# Reshaping a Two-Helix Grip on a DUF4369 Domain

## The target and its site

Our target is a DUF4369 domain-containing protein from the bacterium Reichenbachiella; the chain shown may be only one domain of it. DUF stands for "domain of unknown function".

Target sequence: MKRKIVCSACALLLSIGICAQGDPHNESGFIVTPDEVIYGDVTINVDGNDLMIRTGRHIYNWTADKVTKVAVINPETGMTEKYVSGTFGMNEQNFFFEVLSDGKIVLLYREGLKFSKYDELEYAPYYVLMDGVIHSLAQSKKEFMGLFAEHHENEMSDFIKEKGIDLKNRSDLTKAFDYYNTKFGGSESYFVTNR

The site is mostly a strand surface. Greasy and aromatic target residues, F30, V37, Y39, I73 and M79, sit beside the small G78. Charge surrounds them: E36, K82, D102, K175 and D178. Near the end of the target chain, F191 and V192 add a second greasy patch.

The binder is a 90-residue minibinder that touches the target mainly through its helices 2 and 4.

Starting binder sequence: MSDDDDEDEDEDELSGLSAEKIFELMMRAMNIFDRLFRRLDDGDEEASFLLSGLGLSGKGGLKTLKKRWAEFLKKLAEAAQKAREAKKRR

Modelled complex:
Amino acid sequence: MKRKIVCSACALLLSIGICAQGDPHNESGFIVTPDEVIYGDVTINVDGNDLMIRTGRHIYNWTADKVTKVAVINPETGMTEKYVSGTFGMNEQNFFFEVLSDGKIVLLYREGLKFSKYDELEYAPYYVLMDGVIHSLAQSKKEFMGLFAEHHENEMSDFIKEKGIDLKNRSDLTKAFDYYNTKFGGSESYFVTNR
Amino acid sequence: MSDDDDEDEDEDELSGLSAEKIFELMMRAMNIFDRLFRRLDDGDEEASFLLSGLGLSGKGGLKTLKKRWAEFLKKLAEAAQKAREAKKRR
């Protein structure tokens, strides 16, 4: 299965733990721009579509239209909070979307978006990024299953039934997309390879 | 120090690994560990079994693992950024 990858990552982490030393910085992250990666202490403002990054003694403000990716390392959980910048619907403005699962199909989270100001349907705040385009996540089970390539649809349906996946639940959706991206998505990653 | 321009230098097995490629590998590892930690937090037995073989058992061991992983990512990202900055100075 994927035991080789997990074992390799664990061995790497153990080796680095032996060599690591304390870091005086409190929080850490990166932003990726079209030109470079900038390391610093990142505070993201998702609702306002901007961020602040501290590099040394200086604080800089960056807006979503000038950044492609953001990562914030959570020192308490070891998890990375990942974001991508993109557009949705008829808007030309860039928005930050939180990445819940990265892979062949990228599961995104963002509240407060509508296709136009006349949309009254509550979109669950979930989106998918495919082929460089952000789409709202389908609300019906049939349309949802259509995301997973026709020859994988049955296995995904079985997984959803076996695990009792609630298509409106953040943790459950993340599990479903993690399963798909890990088992059928190969090594594809938008966050890693797409600029 | 010689006239380097970013080279990982000399080793074929390391050949062609630019600071950019190393950064890509790091980001890929971030995805793997984020998924692993989510499964461990959810009590996934397959993930727990794999880590028990490495002596990382109990909640204290997992917490230490997460903290060291975060520290490693910070150091690796800083190193990659410094390598990119050094390349630009040449």
């Amino acid at each position: 299965m994927k035991r080789k990858i997990v074992c390799s990552a664990c061995a790497l982490l153990l080796s680095i733990g032996i060599c690591a030393q304390g870091d005086p910085h409190n929080e850490s992250g990166f932003i990726v721009t079209p030109d470079e990666v900038i390391y610093g202490d990142v505070t993201i403002n998702v609702d306002g579509n901007d961020l602040m990054i501290r590099t040394g003694r200086h604080i800089y403000n960056w807006t979503a239209d000038k950044v492609t990716k953001v990562a914030v390392i959570n020192p308490e959980t070891g998890m990375t909070e990942k974001y991508v910048s993109g557009t949705f619907g008829m808007n030309e403005q860039n928005f930050f979307f939180e990445v819940l699962s990265d892979g062949k199909i990228v599961l995104l989270y963002r509240e407060g978006l509508k296709f136009s100001k006349y949309d009254e349907l509550e979109y669950a705040p979930y989106y998918v990024l495919m082929d460089g385009v952000i789409h709202s996540l389908a609300q019906s089970k049939k349309e949802f299953m259509g995301l997973f390539a026709e020859h994988h649809e049955n296995e995904m349906s079985d997984f959803i039934k076996e695990k009792g996946i609630d298509l409106k639940n953040r943790s459950d959706l993340t599990k479903a997309f993690d399963y798909y991206n890990t088992k059928f998505g190969g090594s594809e990653s938008y966050f890693v390879t797409n600029r | 120090m010689s006239d380097d321009d970013d080279e990982d230098e000399d080793e074929d097995e390391l050949s062609g690994l630019s600071a950019e490629k190393i950064f890509e590998l790091m980001m890929r590892a971030m995805n793997i560990f984020d998924r692993l930690f989510r499964r461990l937090d959810d009590g996934d037995e397959e993930a727990s079994f794999l880590l028990s073989g490495l002596g990382l058992s109990g909640k204290g061991g997992l917490k230490t693992l997460k903290k060291r992983w975060a520290e490693f990512l910070k150091k690796l990202a800083e190193a990659a950024q410094k390598a990119r900055e050094a390349k630009k100075r040449r």

On helix 2, F23 rests against the target's F30 and V37, F37 covers G78 and M79, and R35 and R38 pair with D178. On helix 4, W69 covers G78, K66 touches T77, and A77 and Q81 reach Y39.

Each candidate makes one edit to the best design so far, which at first is this starting design. The structures are models, and every effect is computed from interface scores; no experiment has tested any of them.

## 1. W69I

The first candidate makes the edit W69I, on helix 4. It is predicted to destabilize the complex, so the starting design stays in place. The tryptophan lies against the target's G78. With isoleucine, the model gives no pose reliable enough to read contacts from. A likely reason is the loss of a large aromatic surface, which the smaller isoleucine can't replace.

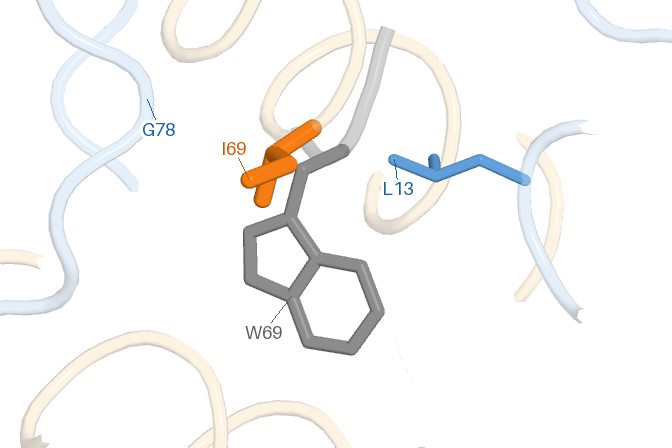
Close-up of W69I, with the old side chain in gray, the new one in orange and the target's L13 and G78 in blue. Throughout, dashed lines are the polar contacts of just the one model drawn; some don't hold up in repeat predictions, and the text doesn't count them.

## 2. F23L

Now to helix 2, for the edit F23L. This candidate is superior by the score and becomes the best design so far. Leucine keeps both of the old contacts, the target's F30 and V37, so a greasy side chain still meets a greasy patch. Elsewhere, binder E20 gains a salt bridge with R195, while K88 loses its own with E36 and Q81 loses a hydrogen bond to the backbone of Y39. Leucine's smaller size may suit this spot, but the contacts don't settle why it wins.

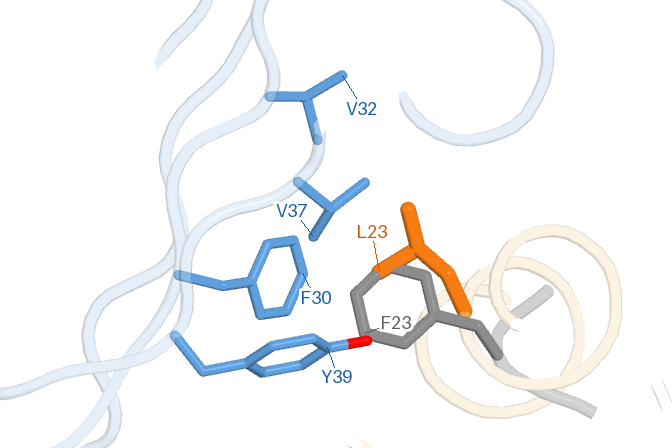
Close-up of F23L, with the target's F30, V32, V37 and Y39.

## 3. E20Q

The next edit, E20Q, falls on that new salt bridge. It is expected to hurt, and E20 stays. The glutamate pairs with the target's R195; the glutamine has no lasting contact with the target. The inference is simple: glutamine is polar but uncharged, so it can't form a salt bridge with arginine.

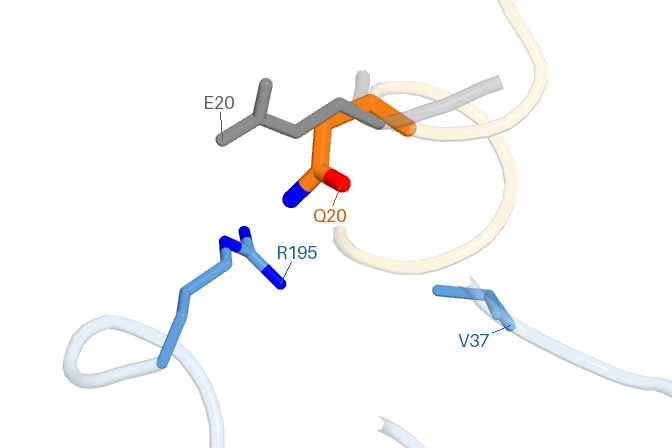
Close-up of E20Q, with the target's V37 and R195.

## 4. K66Y

On helix 4, K66Y swaps a long, charged side chain for a bulky aromatic one. The complex is predicted to be strongly destabilized, and the edit is dropped. K66 touches the target's T77. With tyrosine the modelled pose is too uncertain to say what replaces that contact. The lost positive charge may matter, or the added bulk; this result alone can't separate them.

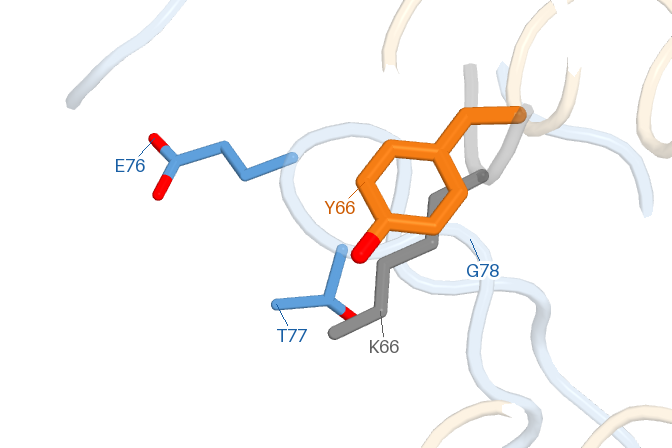
Close-up of K66Y, with the target's E76, T77 and G78.

## 5. W69Y

We return to position 69 with W69Y, which keeps an aromatic ring. It is still inferior by the score, and the tryptophan stays. In the best design so far, W69 both covers the target's G78 and hydrogen-bonds to its backbone. Tyrosine keeps the covering contact but not the hydrogen bond. Binder N31 gains a hydrogen bond to K82, yet E20 loses its salt bridge with R195. Tyrosine's smaller ring system probably fills the spot less well.

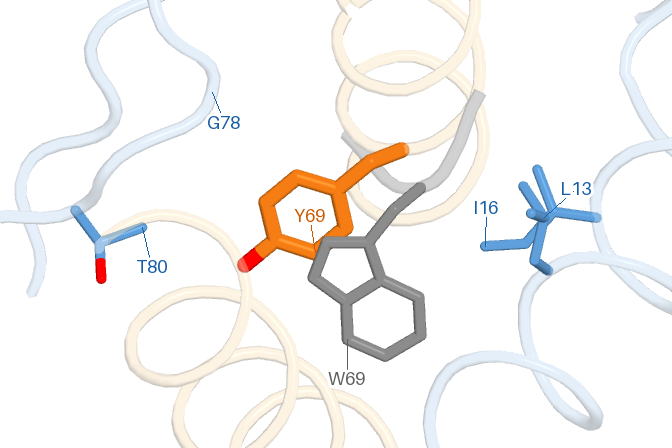
Close-up of W69Y, with the target's L13, I16, G78 and T80.

## 6. A77V

Further along helix 4 comes A77V, a small greasy residue exchanged for a somewhat larger one. It is predicted to stabilize the complex and is carried forward as the best design so far. Both side chains touch the target's Y39. The pose shifts, and the E20 salt bridge with R195 disappears, so the listed contacts don't explain the gain. Valine's extra greasy surface is a plausible contributor.

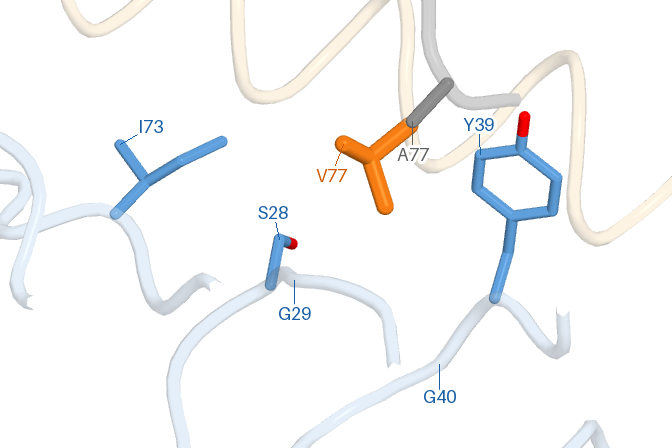
Close-up of A77V, with the target's S28, G29, Y39, G40 and I73.

## 7. F37Y

Back on helix 2, F37Y adds a single hydroxyl group to an aromatic ring. That small change is expected to hurt badly, and F37 is kept. The phenylalanine touches the target's G78 and M79; after a shift in pose, the tyrosine touches only M79. Binder R35 gains a hydrogen bond to the backbone of D102, which doesn't make up the difference. The likely problem is a polar group placed where the surroundings favor a greasy one.

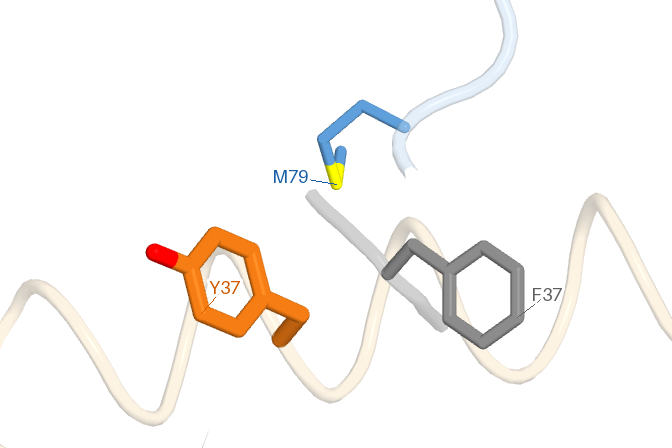
Close-up of F37Y, with the old binder laid onto the new pose and the target's M79 shown.

## 8. K66S

Position 66 gets a second edit, K66S, this time to something small. By the score it is far inferior, and the lysine stays. The contact with the target's T77 goes, leaving the serine only a faint touch on G78. The pose moves, and R35 picks up a hydrogen bond to the backbone of D102 and a salt bridge with D178, but the prediction remains poor. Tyrosine and serine differ greatly in size, yet both lack lysine's long, positively charged chain, so that chain is the likeliest thing being missed.

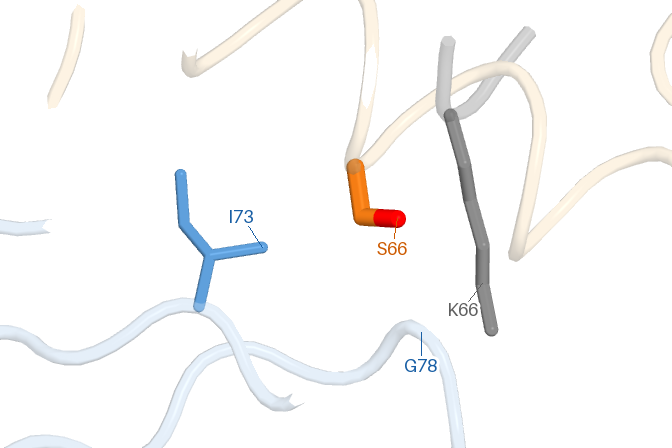
Close-up of K66S, with the old binder laid onto the new pose and the target's I73 and G78 shown.

## 9. E24L

E24L puts a greasy residue in place of a charged one on helix 2. It is predicted to leave the complex about as stable as before, so the best design so far is unchanged. E24 has only a slight contact with the target's V192, whereas leucine rests on V192 and T193. That is a sensible greasy match. Against it, R28 loses its contact with V192 and N31 its hydrogen bond to S189, which may cancel the benefit.

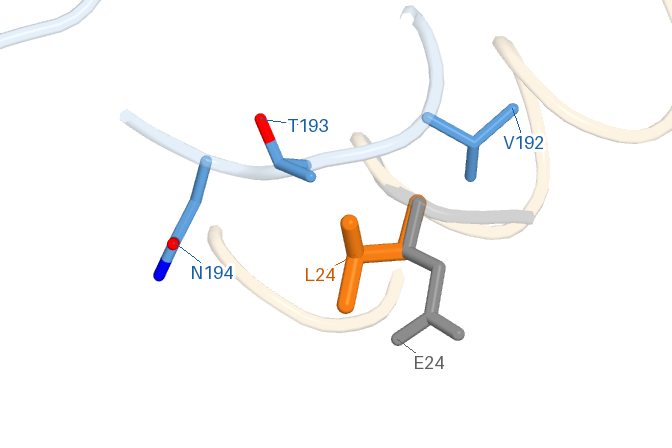
Close-up of E24L, with the target's V192, T193 and N194.

## 10. K88Q

Near the end of helix 4, K88Q removes a positive charge. The score hardly moves, and K88 stays. Neither side chain holds a lasting contact with the target, which fits the flat result. The E20 salt bridge with R195 returns in this model without a clear benefit.

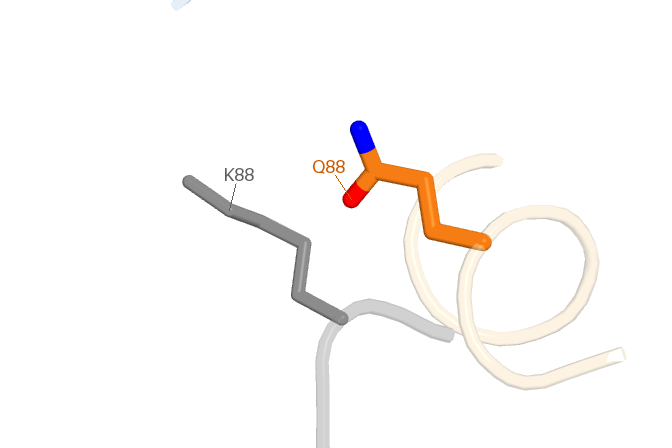
Close-up of K88Q, with the old binder laid onto the new pose and no target residue near enough to be drawn.

## 11. L73F

At the middle of helix 4, L73F trades one greasy side chain for a larger, aromatic one. It is expected neither to help nor to hurt noticeably, and L73 is retained. Leucine touches the target's I73; phenylalanine touches I73 and G29. The pose shifts, and new contacts with L14 appear from binder L56 and R68. Both residues are greasy, which may be why the site accepts either, but extra contacts evidently don't guarantee a better score.

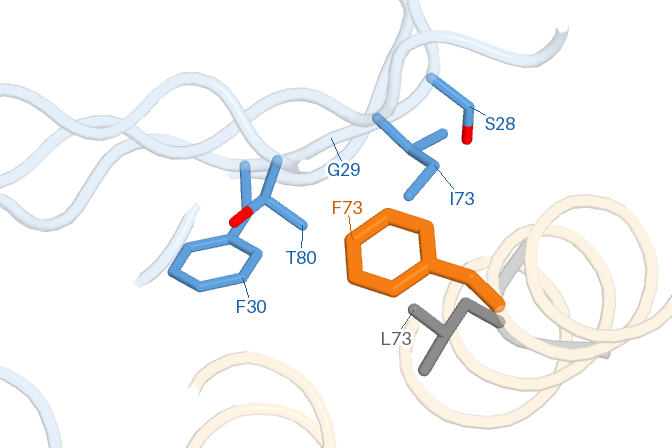
Close-up of L73F, with the old binder laid onto the new pose and the target's S28, G29, F30, I73 and T80 shown.

## 12. W69N

Position 69 comes up again with W69N, a small polar replacement. It is predicted to destabilize the complex, and tryptophan holds its place. This comparison is instructive: asparagine keeps the hydrogen bond to the backbone of the target's G78 but loses the broad contact over it. The hydrogen bond alone seems not to be enough, and the missing aromatic bulk is the probable cost.

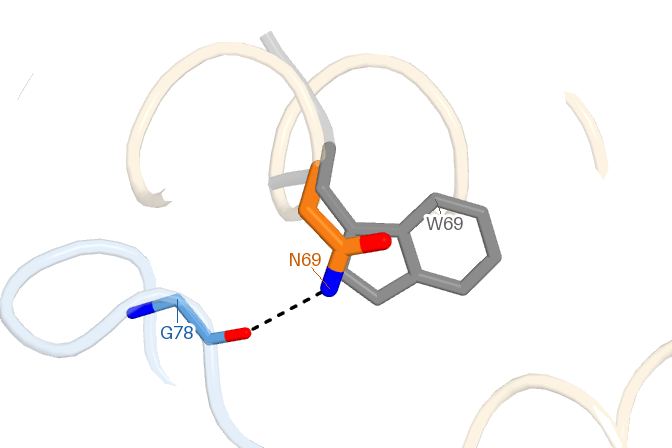
Close-up of W69N, with the target's G78.

## 13. F37L

F37L tests position 37 with a side chain that is greasy but not aromatic. The candidate is inferior by the score, though not as severely as F37Y, and F37 remains. Leucine still touches both G78 and M79 on the target, in a shifted pose. Since the contact partners are the same, the list doesn't explain the loss; the missing aromatic ring is a reasonable guess.

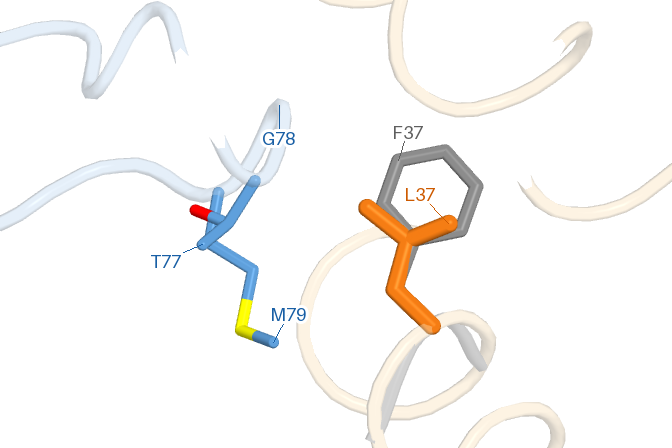
Close-up of F37L, with the old binder laid onto the new pose and the target's T77, G78 and M79 shown.

## 14. R28I

On helix 2, R28I replaces a charged side chain with a greasy one. The predicted stability is about the same, so the arginine stays. R28 hydrogen-bonds to the backbone of the target's S187 and lies on V192. Isoleucine keeps only the V192 contact, a natural greasy pairing that may offset the lost hydrogen bond.

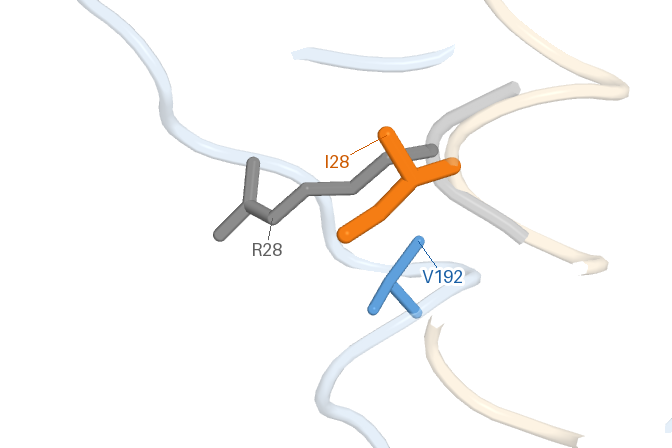
Close-up of R28I, with the old binder laid onto the new pose and the target's V192 shown.

## 15. Q81I

Q81I makes a polar position on helix 4 greasy. No meaningful change is expected, and Q81 is kept. Both side chains rest on the target's Y39, whose ring can plausibly accept either kind of neighbor.

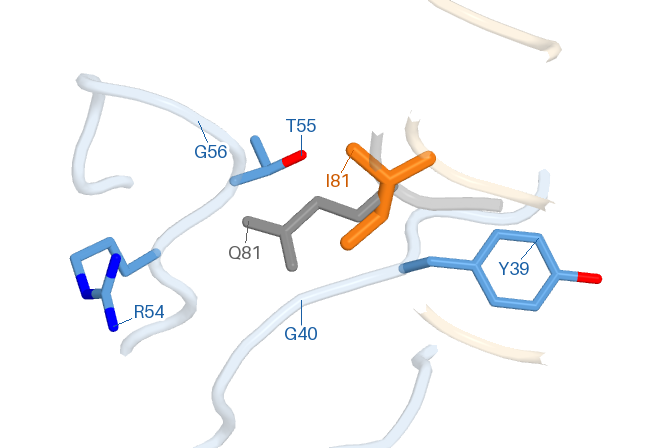
Close-up of Q81I, with the target's Y39, G40, R54, T55 and G56.

## 16. M30A

M30A cuts a long greasy side chain on helix 2 down to a very small one. It is superior by the score and becomes the best design so far. Locally this looks like a loss: methionine touches the target's F30 and T80, and alanine only grazes T80. But the pose shifts, bringing M26 onto I73 and M27 onto K82, while R28 now hydrogen-bonds to S187 itself. The smaller side chain may let the helix settle differently, though the contacts can't prove it.

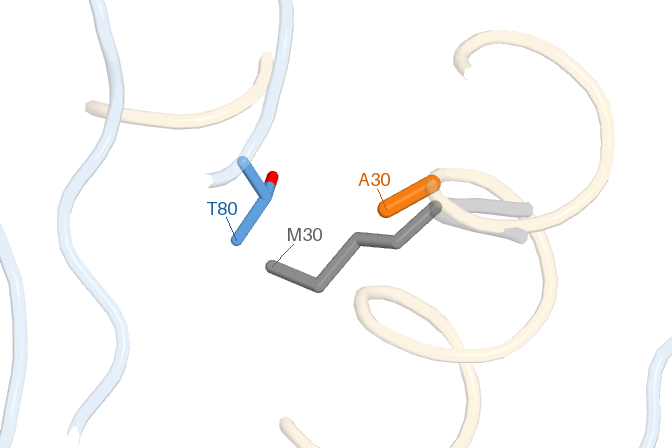
Close-up of M30A, with the old binder laid onto the new pose and the target's T80 shown.

## 17. R84Q

R84Q takes a positive charge off helix 4. It is predicted to make little difference, and R84 stays. The arginine forms a salt bridge with the target's E36. Glutamine gives that up but hydrogen-bonds to the backbone of V37 and touches Y39, a plausible exchange of one polar contact for another.

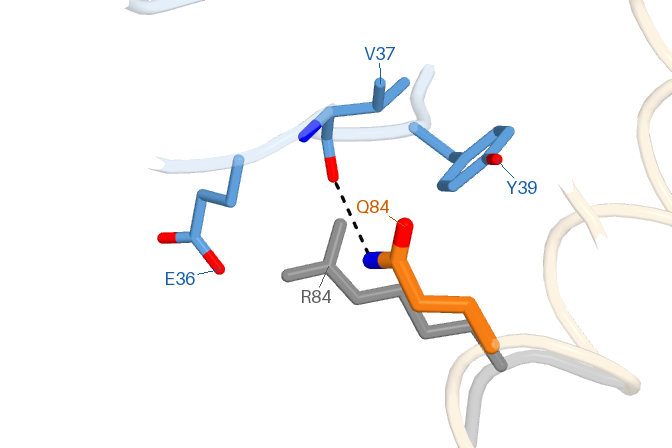
Close-up of R84Q, with the target's E36, V37 and Y39.

## The final design

The overall best is the design carrying F23L, A77V and M30A. It is predicted to be far superior to the starting design, with a confidently modelled interface.

Final binder sequence: MSDDDDEDEDEDELSGLSAEKILELMMRAANIFDRLFRRLDDGDEEASFLLSGLGLSGKGGLKTLKKRWAEFLKKLVEAAQKAREAKKRR

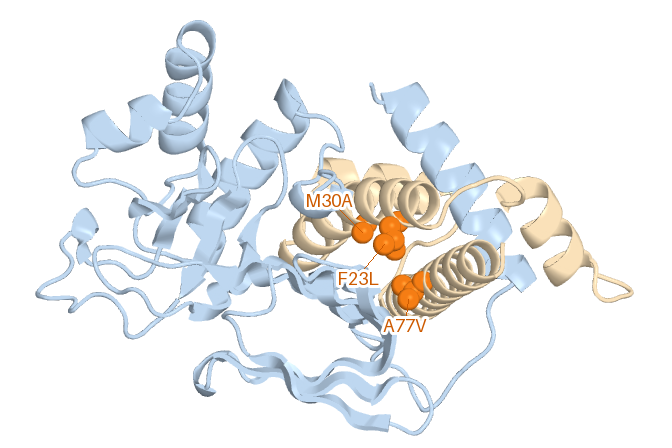
The whole final complex, with the target in pale blue, the binder in pale orange and the side chains that differ from the start as orange spheres.

## What this target wants from a binder

The predictions favor large aromatic side chains opposite the target's G78. At position 69, tryptophan outscores isoleucine, tyrosine and asparagine; at 37, phenylalanine outscores leucine and, by more, tyrosine. Avoid shrinking either one, and avoid adding polarity at 37.

Keep lysine at 66, beside T77: both replacements are predicted to be very costly.

Fit matters more than bulk on the greasy strand surface. Leucine is favored at 23, against F30 and Y39 in the final model, and alanine at 30. Valine is favored at 77, although neither it nor A30 has a notable contact in the final model, so their benefit may be indirect.

Positions 24, 28, 73, 81, 84 and 88 tolerate the single edits tried. E20 is less clear: glutamine hurts there, yet the salt bridge with R195 vanishes in a design that improves.

Finally, match the charged rim. In the final model, R38 pairs with D178, D42 with K175 and R84 with E36, while N31, D34 and R35 form hydrogen bonds. Apart from R84, none of these was edited, so their value is inferred from contacts alone. Keeping them is the cautious choice.